# Reading the interface between a minibinder and SfsA

The target is the DNA/RNA nuclease SfsA from Fusobacterium sp., possibly a single domain of it.

Target sequence: LLYPENTIFLRKAKDMSKRKTEWDLISALAEDGEEILLNSSFHRYISENILKDPEISPFGKVDLVKAEVKNGHSRLDYMIEKDGQKIWVEVKGVSLSVNKKAIFPDAPSERATKHLNTLMEIKKTGERACVLLLVFRDSNSFIPNYETDKLFFETFYKAYKNGVEIYPVQLKLENGNIYYTDKKISIENI

Starting minibinder: MRKKNLSLRIEVERDGDIRYITIVVPKAIDFDVDAHLKELKGEVLDVTVTEEDGYTIIDIKVR

Structure prediction before any mutation:
């Protein structure tokens, strides 16, 4: 069901005679592994697994998950079909957390703001429009980054007020494996 | 707290200035190694991609 741990470790043990004890390696992997996990190349794999799994998806059981789907002139990360309804999803990886507050973006992002505007336009057509926040660091809440990107901050709350749905999901790296967790992350000021 | 394994494994080991990164994904996943390498910090010294028992294993050596 999962990756064969013994096969991987046997292969690594032959190549890595200088490796530290398993406990030291697990601690180092957690910190460095979080930095590697923040690489955007993993966001598609992670989000697709979440969305397709009825036990962990914010939408429960869905009929279809399709990636990179056009809606008019825009390409969305996902279009989901559930009970005859379309749900359009943009995914954001949230890499920054300070004092257990997840913060996005980590640099000014006109593209992220544009995605929020697109979701609001889709909402006007009567379809659902959502942001999935992949939260990679242990956090209790999420807040958009006013100091780094005031326009994103303002647009984020405008999108929420206009019915765009926001789903933060807490991820965890443990013993080399990436986990979904059901830890609740609140969205500040809503 | 409930958690669920997402079938993605990342291991990192350090030896001095060098990091040995191992990424394990199911073989059915078309993981874009080149895109991943572009986002890595440091100098990529070696990349090996192997497949074992339904998995793709990507080993990266970075300074």
């Amino acid at each position: 069901l999962l990756y064969p741990e013994n096969t991987i470790f046997l292969r690594k043990a032959k190549d890595m005679s200088k490796r530290k004890t398993e406990w030291d390696l697990i601690s180092a992997l957690a910190e460095d592994g979080e930095e590697i996990l923040l690489n955007s190349s993993f966001h598609r794999y992670i989000s697709e697994n979440i969305l397709k799994d009825p036990e962990i998806s914010p939408f429960g059981k869905v009929d279809l998950v399709k990636a990179e789907v056009k809606n008019g002139h825009s390409r969305l990360d996902y279009m989901i079909e559930k009970d005859g309804q379309k749900i359009w999803v943009e995914v954001k990886g949230v890499s920054l957390s300070v004092n257990k507050k997840a913060i996005f973006p980590d640099a000014p992002s006109e593209r992220a703001t544009k995605h929020l505007n697109t979701l609001m336009e889709i909402k006007k057509t009567g379809e659902r429009a959502c942001v999935l926040l992949l939260v990679f660091r242990d956090s209790n809440s999420f807040i958009p980054n006013y100091e780094t990107d005031k326009l994103f901050f303002e647009t984020f709350y405008k999108a929420y007020k206009n019915g765009v749905e926001i789903y933060p999901v807490q991820l965890k790296l443990e013993n080399g494996n990436i986990y979904y967790t059901d830890k609740k992350i609140s969205i500040e000021n809503i | 707290m409930r958690k669920k394994n997402l079938s993605l494994r990342i291991e990192v080991e350090r030896d001095g200035d060098i990091r040995y990164i191992t990424i394990v994904v199911p073989k059915a996943i078309d993981f874009d190694v080149d895109a991943h390498l572009k986002e890595l910090k440091g100098e990529v010294l070696d990349v090996t991609v192997t497949e074992e028992d339904g998995y793709t294993i990507i080993d990266i050596k970075v300074r």

Every structure and outcome here is a model's prediction, and none has been checked by experiment.

## Step 1: E39L and E52R

What happens when the binder trades two glutamates for leucine and arginine? The pair is predicted to be tolerated, without advantage, so the start remains the running best. In the binder's helix, Glu39 hydrogen-bonds to target Ser40, whereas leucine, lacking a polar tip, only rests against target Asn39. Binder Arg19 gains a salt bridge to target Asp32, which may compensate. Position 52 makes no lasting contact in either form.

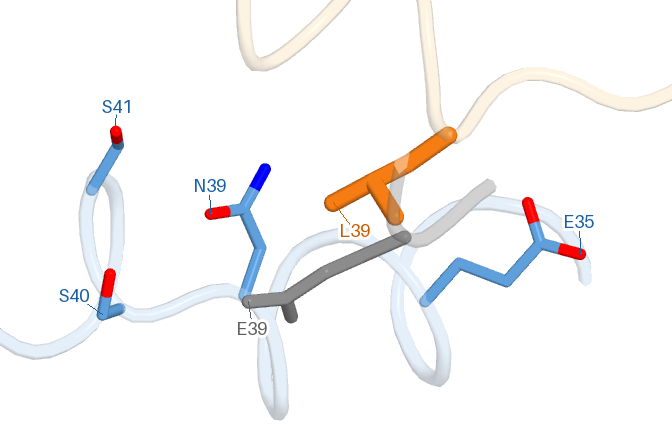
E39L beside target Asn39, Ser40 and Ser41, with the old side chain gray, the new one orange and target residues blue. These views use one predicted model apiece and draw its polar contacts as dashes; the discussion ignores those that don't recur across predictions.

## Step 2: L6G

How does the binder fare with glycine at loop position 6? It ranks far worse, and no reliable binding arrangement emerges. Leu6 lies against target Ile178, Tyr179 and Tyr180, and its backbone hydrogen-bonds to Ile178. Glycine removes the hydrophobic side chain and loosens the backbone, probably undermining both interactions.

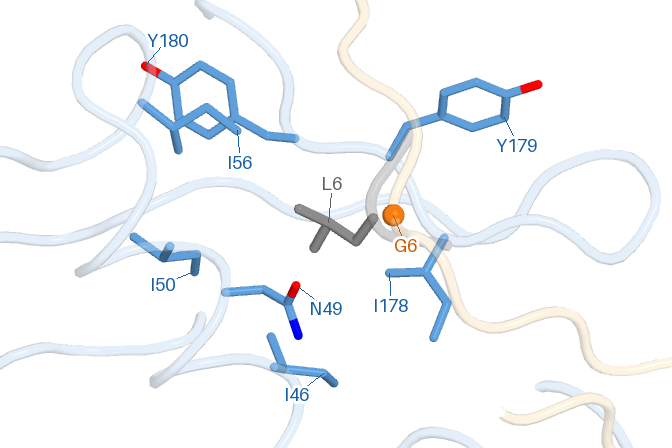
L6G with target Ile178, Tyr179 and Tyr180.

## Step 3: L6Y and D32E

What about tyrosine there, together with a longer acid at binder position 32? The combination is predicted to be severely damaging, and the binder cannot be placed with confidence. Its Asp32, in a loop, has no persistent target contact to lose. Suspicion therefore falls on fitting a rigid, hydroxyl-bearing ring into Leu6's place, although the two changes are not separated.

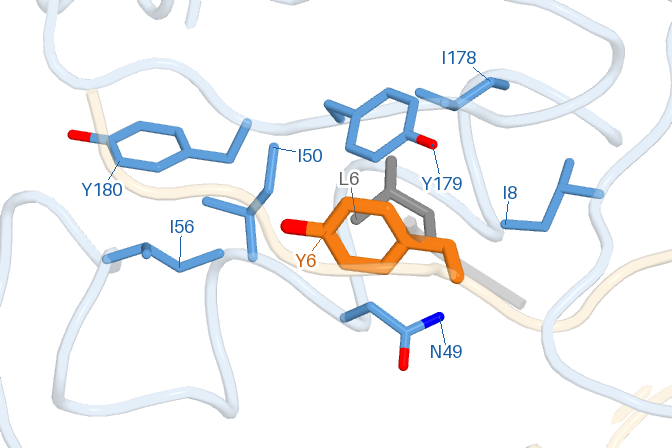
L6Y among target Asn49, Ile50, Ile178 and Tyr180.

## Step 4: I10M and F31D

What do methionine in the second strand and aspartate in a loop bring? This variant is expected to be a weaker binder. Ile10 nestles among target Ile36, Leu37, Phe42 and Ile178, but methionine misses Leu37 and Ile178. Binder Phe31 also touches Phe42, while aspartate meets target Tyr45 instead. Both changes thin the hydrophobic cover, so either could be responsible.

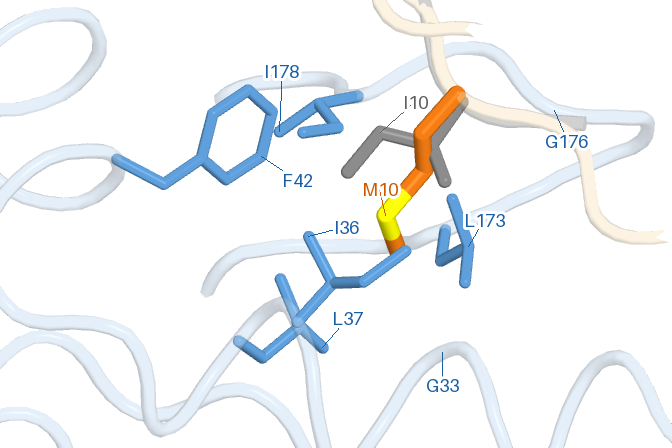
I10M with target Ile36, Leu37, Phe42 and Ile178.

## Step 5: V12K

How does lysine compare with valine farther along the second strand? It is predicted to destabilize the complex. Binder Val12 sits against target Asp32, so a positive charge might seem a natural partner. Yet lysine forms no salt bridge there, leaning on target Ile36 as the binder moves. A compact side chain seems to fit better.

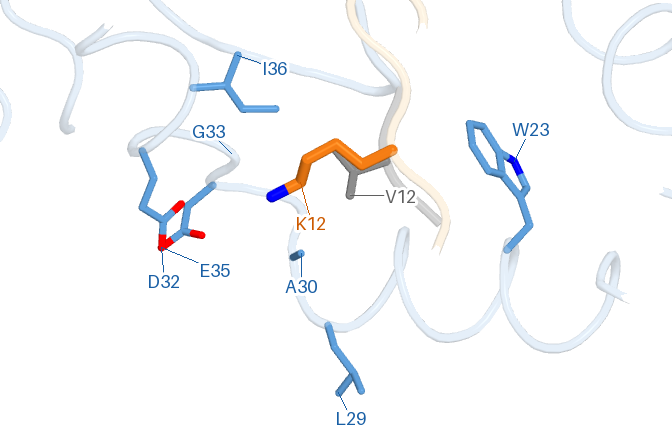
V12K near target Asp32, Glu35 and Ile36.

## Step 6: L8Q

What follows when a strand leucine becomes glutamine? The design ranks far below the running best, with no dependable model of the complex. Binder Leu8 fits among target Phe42, Tyr45, Ile46 and Ile178. Glutamine is similar in size, but its amide needs hydrogen-bond partners that this oily patch probably cannot supply.

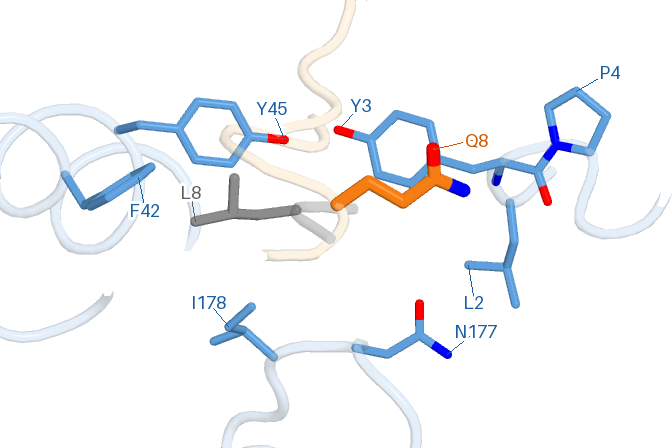
L8Q laid onto the earlier design's pose, with target Phe42, Tyr45 and Ile178.

## Step 7: L6W

How does tryptophan do at position 6? It is predicted to be highly damaging, leaving the binder's placement uncertain. Tryptophan offers ample hydrophobic surface, but its double ring probably cannot settle beside target Ile178 and Tyr180 as Leu6 does. Shape appears to matter here as much as greasiness.

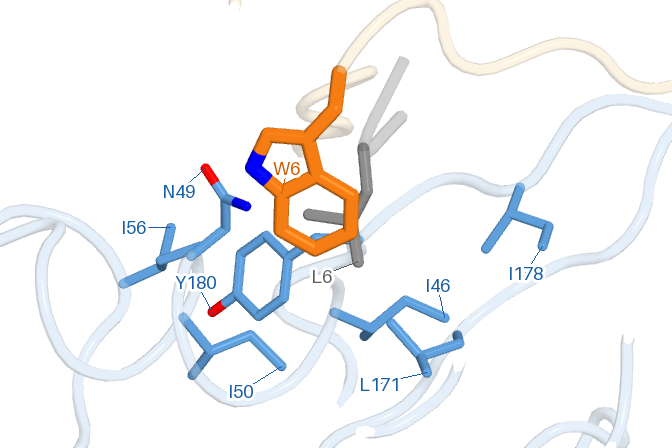
L6W amid target Ile46, Ile50, Ile178 and Tyr180.

## Step 8: I57D

What does an acid in the binder's last strand do? The design ranks about level, and the change is not kept. Ile57 only grazes target Arg11, and aspartate makes no lasting contact with the target. Opposite charges evidently need more than rough proximity to pair up.

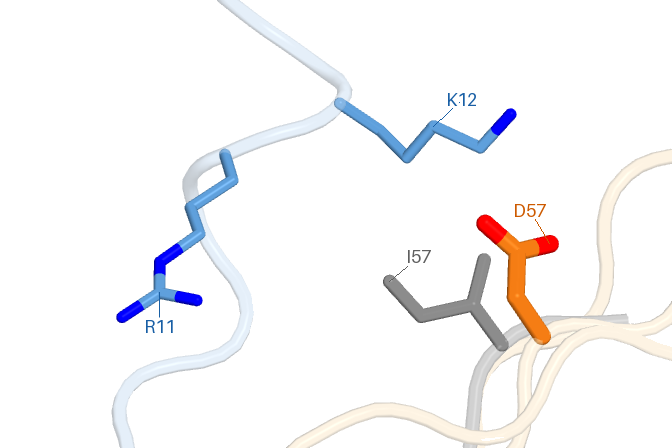
I57D near target Arg11 and Lys12.

## Step 9: K4M and T22E

What if the first strand loses a positive charge and the third gains a negative one? The pair ranks worse. Binder Lys4 forms salt bridges with target Asp53 and Glu55. Methionine cannot, and turns to target Ile50, Ile178 and Tyr180. The strand slips, its backbone at position 4 now pairing with Ile178 instead of Tyr180. Position 22 stays clear of the target, so the lost charge is the likelier cause.

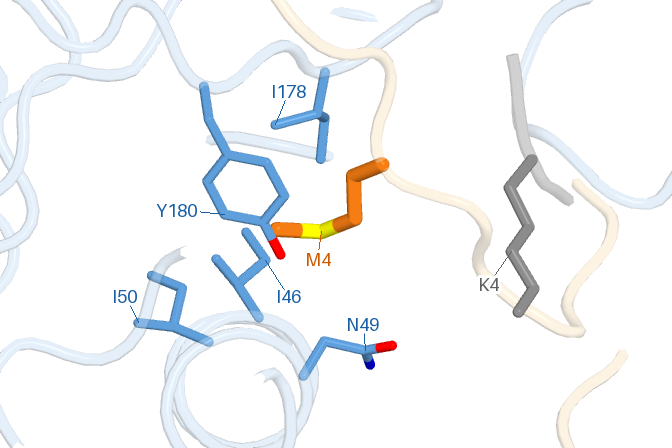
K4M, with the old binder laid onto the new pose, beside target Ile50, Ile178 and Tyr180.

## Step 10: E13K and E52M

What comes of a charge reversal in the second strand, plus methionine in the fourth? Both are predicted to be tolerated together, leaving the running best unchanged. Binder Glu13 gives up its salt bridge with target Arg19, and lysine merely brushes target Leu29. Position 52 again stays out of contact. That salt bridge appears dispensable.

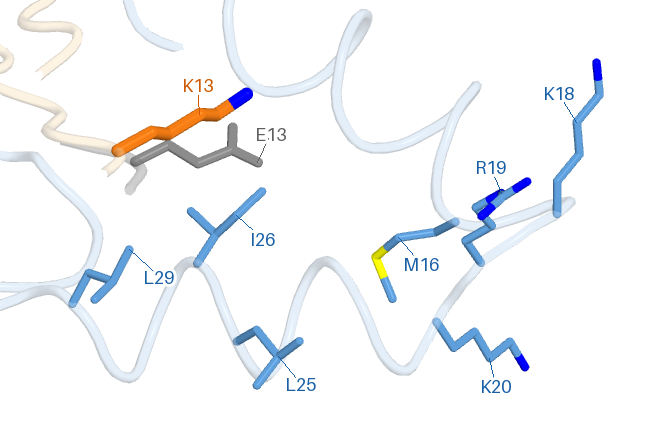
E13K near target Arg19 and Leu29.

## Step 11: S7D and T50S

How do aspartate at loop position 7 and serine in the fourth strand fare? They are predicted to stabilize the complex greatly, and both enter the running best. Binder Asp7 keeps the backbone hydrogen bond that serine makes to target Tyr45, and position 50 has no regular target contact before or after. The contacts do not explain the gain, and neither change can be credited alone.

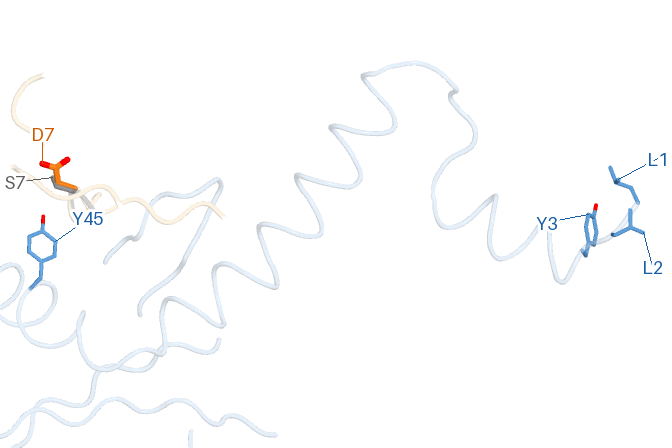
S7D with target Leu1, Leu2, Tyr3 and Tyr45.

## Step 12: R9D and I10M

What happens when two neighbors in the second strand change together? A much weaker binder is expected. Arg9 lies along target Gly176 and hydrogen-bonds to Asn177, which the short aspartate scarcely reaches. Met10 retains only target Phe42 from isoleucine's contacts and loses the backbone bond to Gly176. Binder Leu8 loses its backbone bond to target Ile178 too, suggesting that the paired strands peel apart.

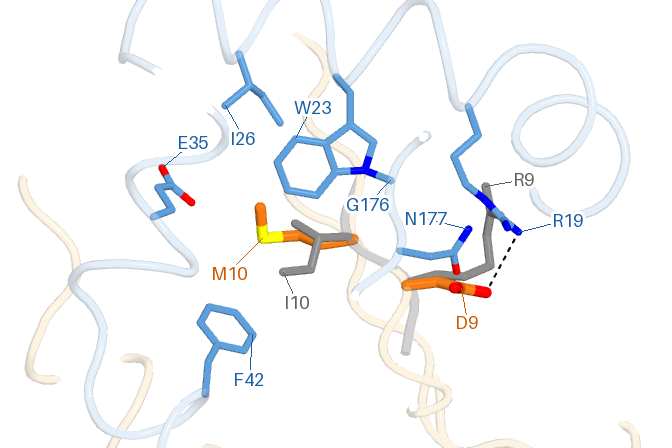
R9D and I10M, with the old binder laid onto the new pose, near target Phe42, Gly176 and Asn177.

## Step 13: K4N and E39S

How do short, neutral side chains serve in place of two charged ones? They are predicted to destabilize the complex sharply. Binder Asn4 keeps the backbone bond to target Tyr180 but lacks lysine's salt bridge to Asp53, and binder Arg2 loses its backbone bonds to target Asp182. Ser39 bonds to target Asn39 instead of Ser40. Since Glu39 was replaced harmlessly in step 1, losing Lys4 is the stronger suspect, though unproven.

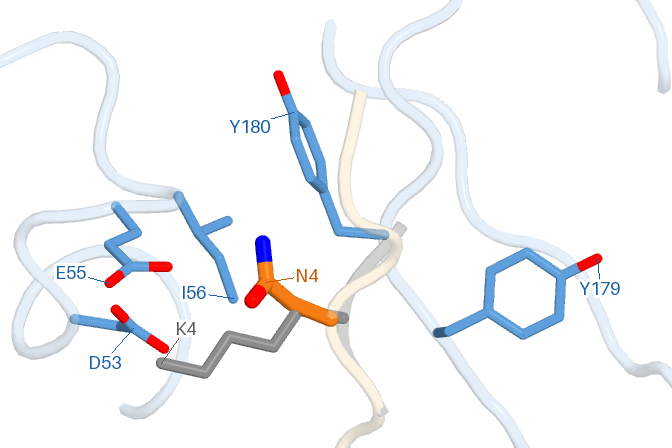
K4N with target Asp53, Glu55, Ile56 and Tyr180.

## Step 14: H36Y

What results from exchanging one ring for another in the binder's helix? Tyrosine ranks far worse. His36 hydrogen-bonds to target Asn39 and Ser41 while touching Phe42. Tyrosine touches the same residues but makes none of those bonds, and the binder is displaced. Histidine's smaller ring, with nitrogens that donate or accept hydrogen bonds, probably suits this polar rim.

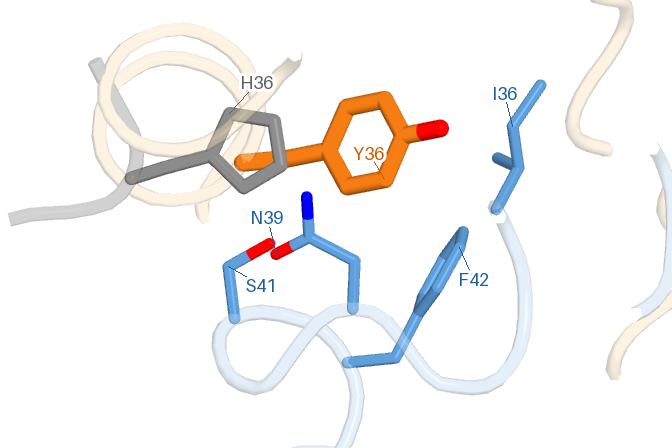
H36Y beside target Asn39, Ser41 and Phe42.

## Step 15: A35F

What does phenylalanine do one position earlier in the helix? It is predicted to be very damaging. Binder Ala35 only skims target Asn39 and Ser41, and the ring makes equally faint contact with Ser40 and Arg44. Meanwhile the binder repositions, its Ile10 leaving target Ile36 and its Val12 leaving target Asp32. The bulk seems to disturb the fit without earning anything.

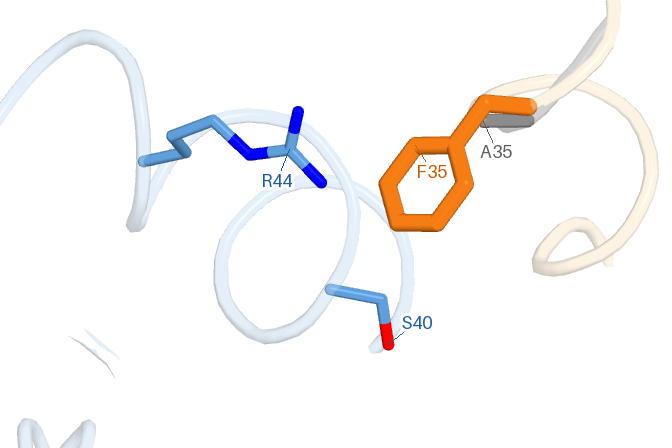
A35F, with the old binder laid onto the new pose, near target Ser40 and Arg44.

## Step 16: N5H

How does histidine compare with asparagine in the first strand? It is predicted to be advantageous and joins the running best. Binder Asn5 touches target Tyr179, while histidine spans both Tyr179 and Asn177. Its flat ring may cover this strand's surface better, outweighing the loss of binder Leu6's backbone bond to target Tyr45.

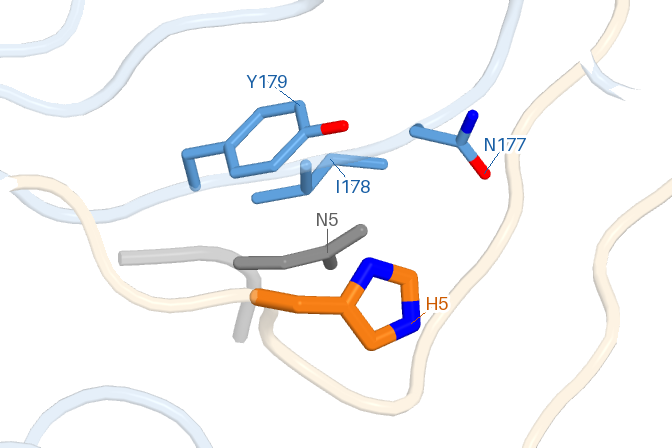
N5H with target Asn177, Ile178 and Tyr179.

## Step 17: F31M

What if loop position 31 takes a flexible hydrophobic side chain? The variant is expected to bind much more weakly. Binder Phe31 rests against target Ser41 and Phe42. Methionine, like aspartate in step 4, ends up at Tyr45, and the binder shifts, separating its Ile10 from target Ile36. The aromatic ring itself seems to matter beside Phe42.

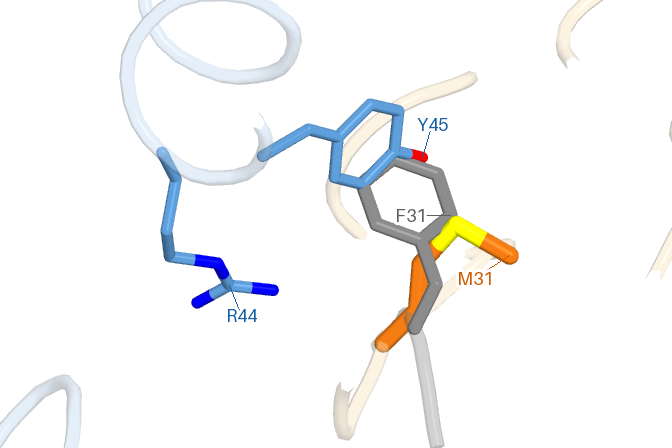
F31M, with the old binder laid onto the new pose, near target Arg44 and Tyr45.

## Step 18: L6F

How does phenylalanine perform at position 6? It ranks far worse. It keeps leucine's contacts and adds target Ile50, Leu171 and Tyr179, but binder Arg2 loses its salt bridge to target Asp182. Extra contact does not guarantee a better fit: the ring may crowd the site, consistent with the tyrosine and tryptophan variants.

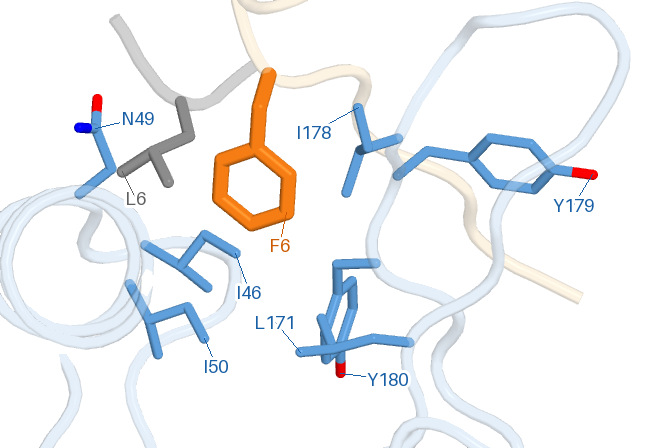
L6F among target Ile46, Ile50, Leu171 and Tyr180.

## The resulting design

The overall best comes from step 16 and carries N5H, S7D and T50S. It ranks far better than the start, with a confidently predicted interface.

Final sequence: MRKKHLDLRIEVERDGDIRYITIVVPKAIDFDVDAHLKELKGEVLDVTVSEEDGYTIIDIKVR

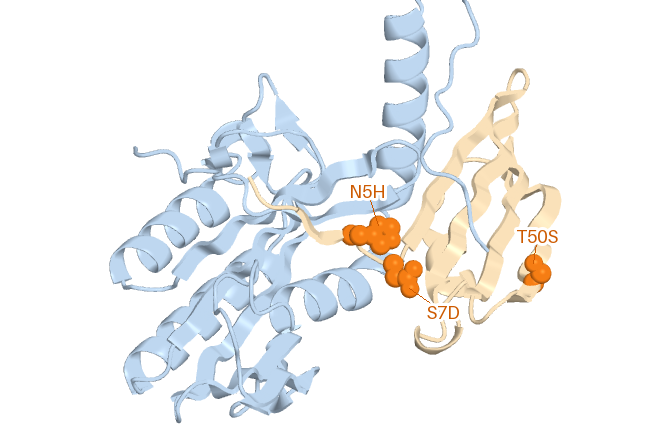
The whole final complex, with the target pale blue, the binder pale orange and the side chains that differ from the start as orange spheres.

## What this target wants from a binder

The predictions favor a binder whose backbone pairs with the target at Gly176, Ile178, Tyr180 and Asp182, while well-fitted hydrophobic side chains cover the patch around target Phe42, Ile46 and Ile178. That means leucine at binder positions 6 and 8, phenylalanine at 31 and probably isoleucine at 10.

Around this core, they favor binder His36 bonding to target Asn39 and Ser41, His5 over target Asn177 and Tyr179, and compact residues at 12 and 35. Lys4, facing target Asp53 and Glu55, and Arg9, at target Asn177, look worth keeping, although neither was changed alone. Asp7 and Ser50 are favored as a pair, while binder positions 13, 39, 52 and 57 appear more forgiving.

The changes to avoid are glycine or aromatic rings at 6, a polar residue at 8, lysine at 12, loss of the ring at 31, and added bulk at 35 or 36.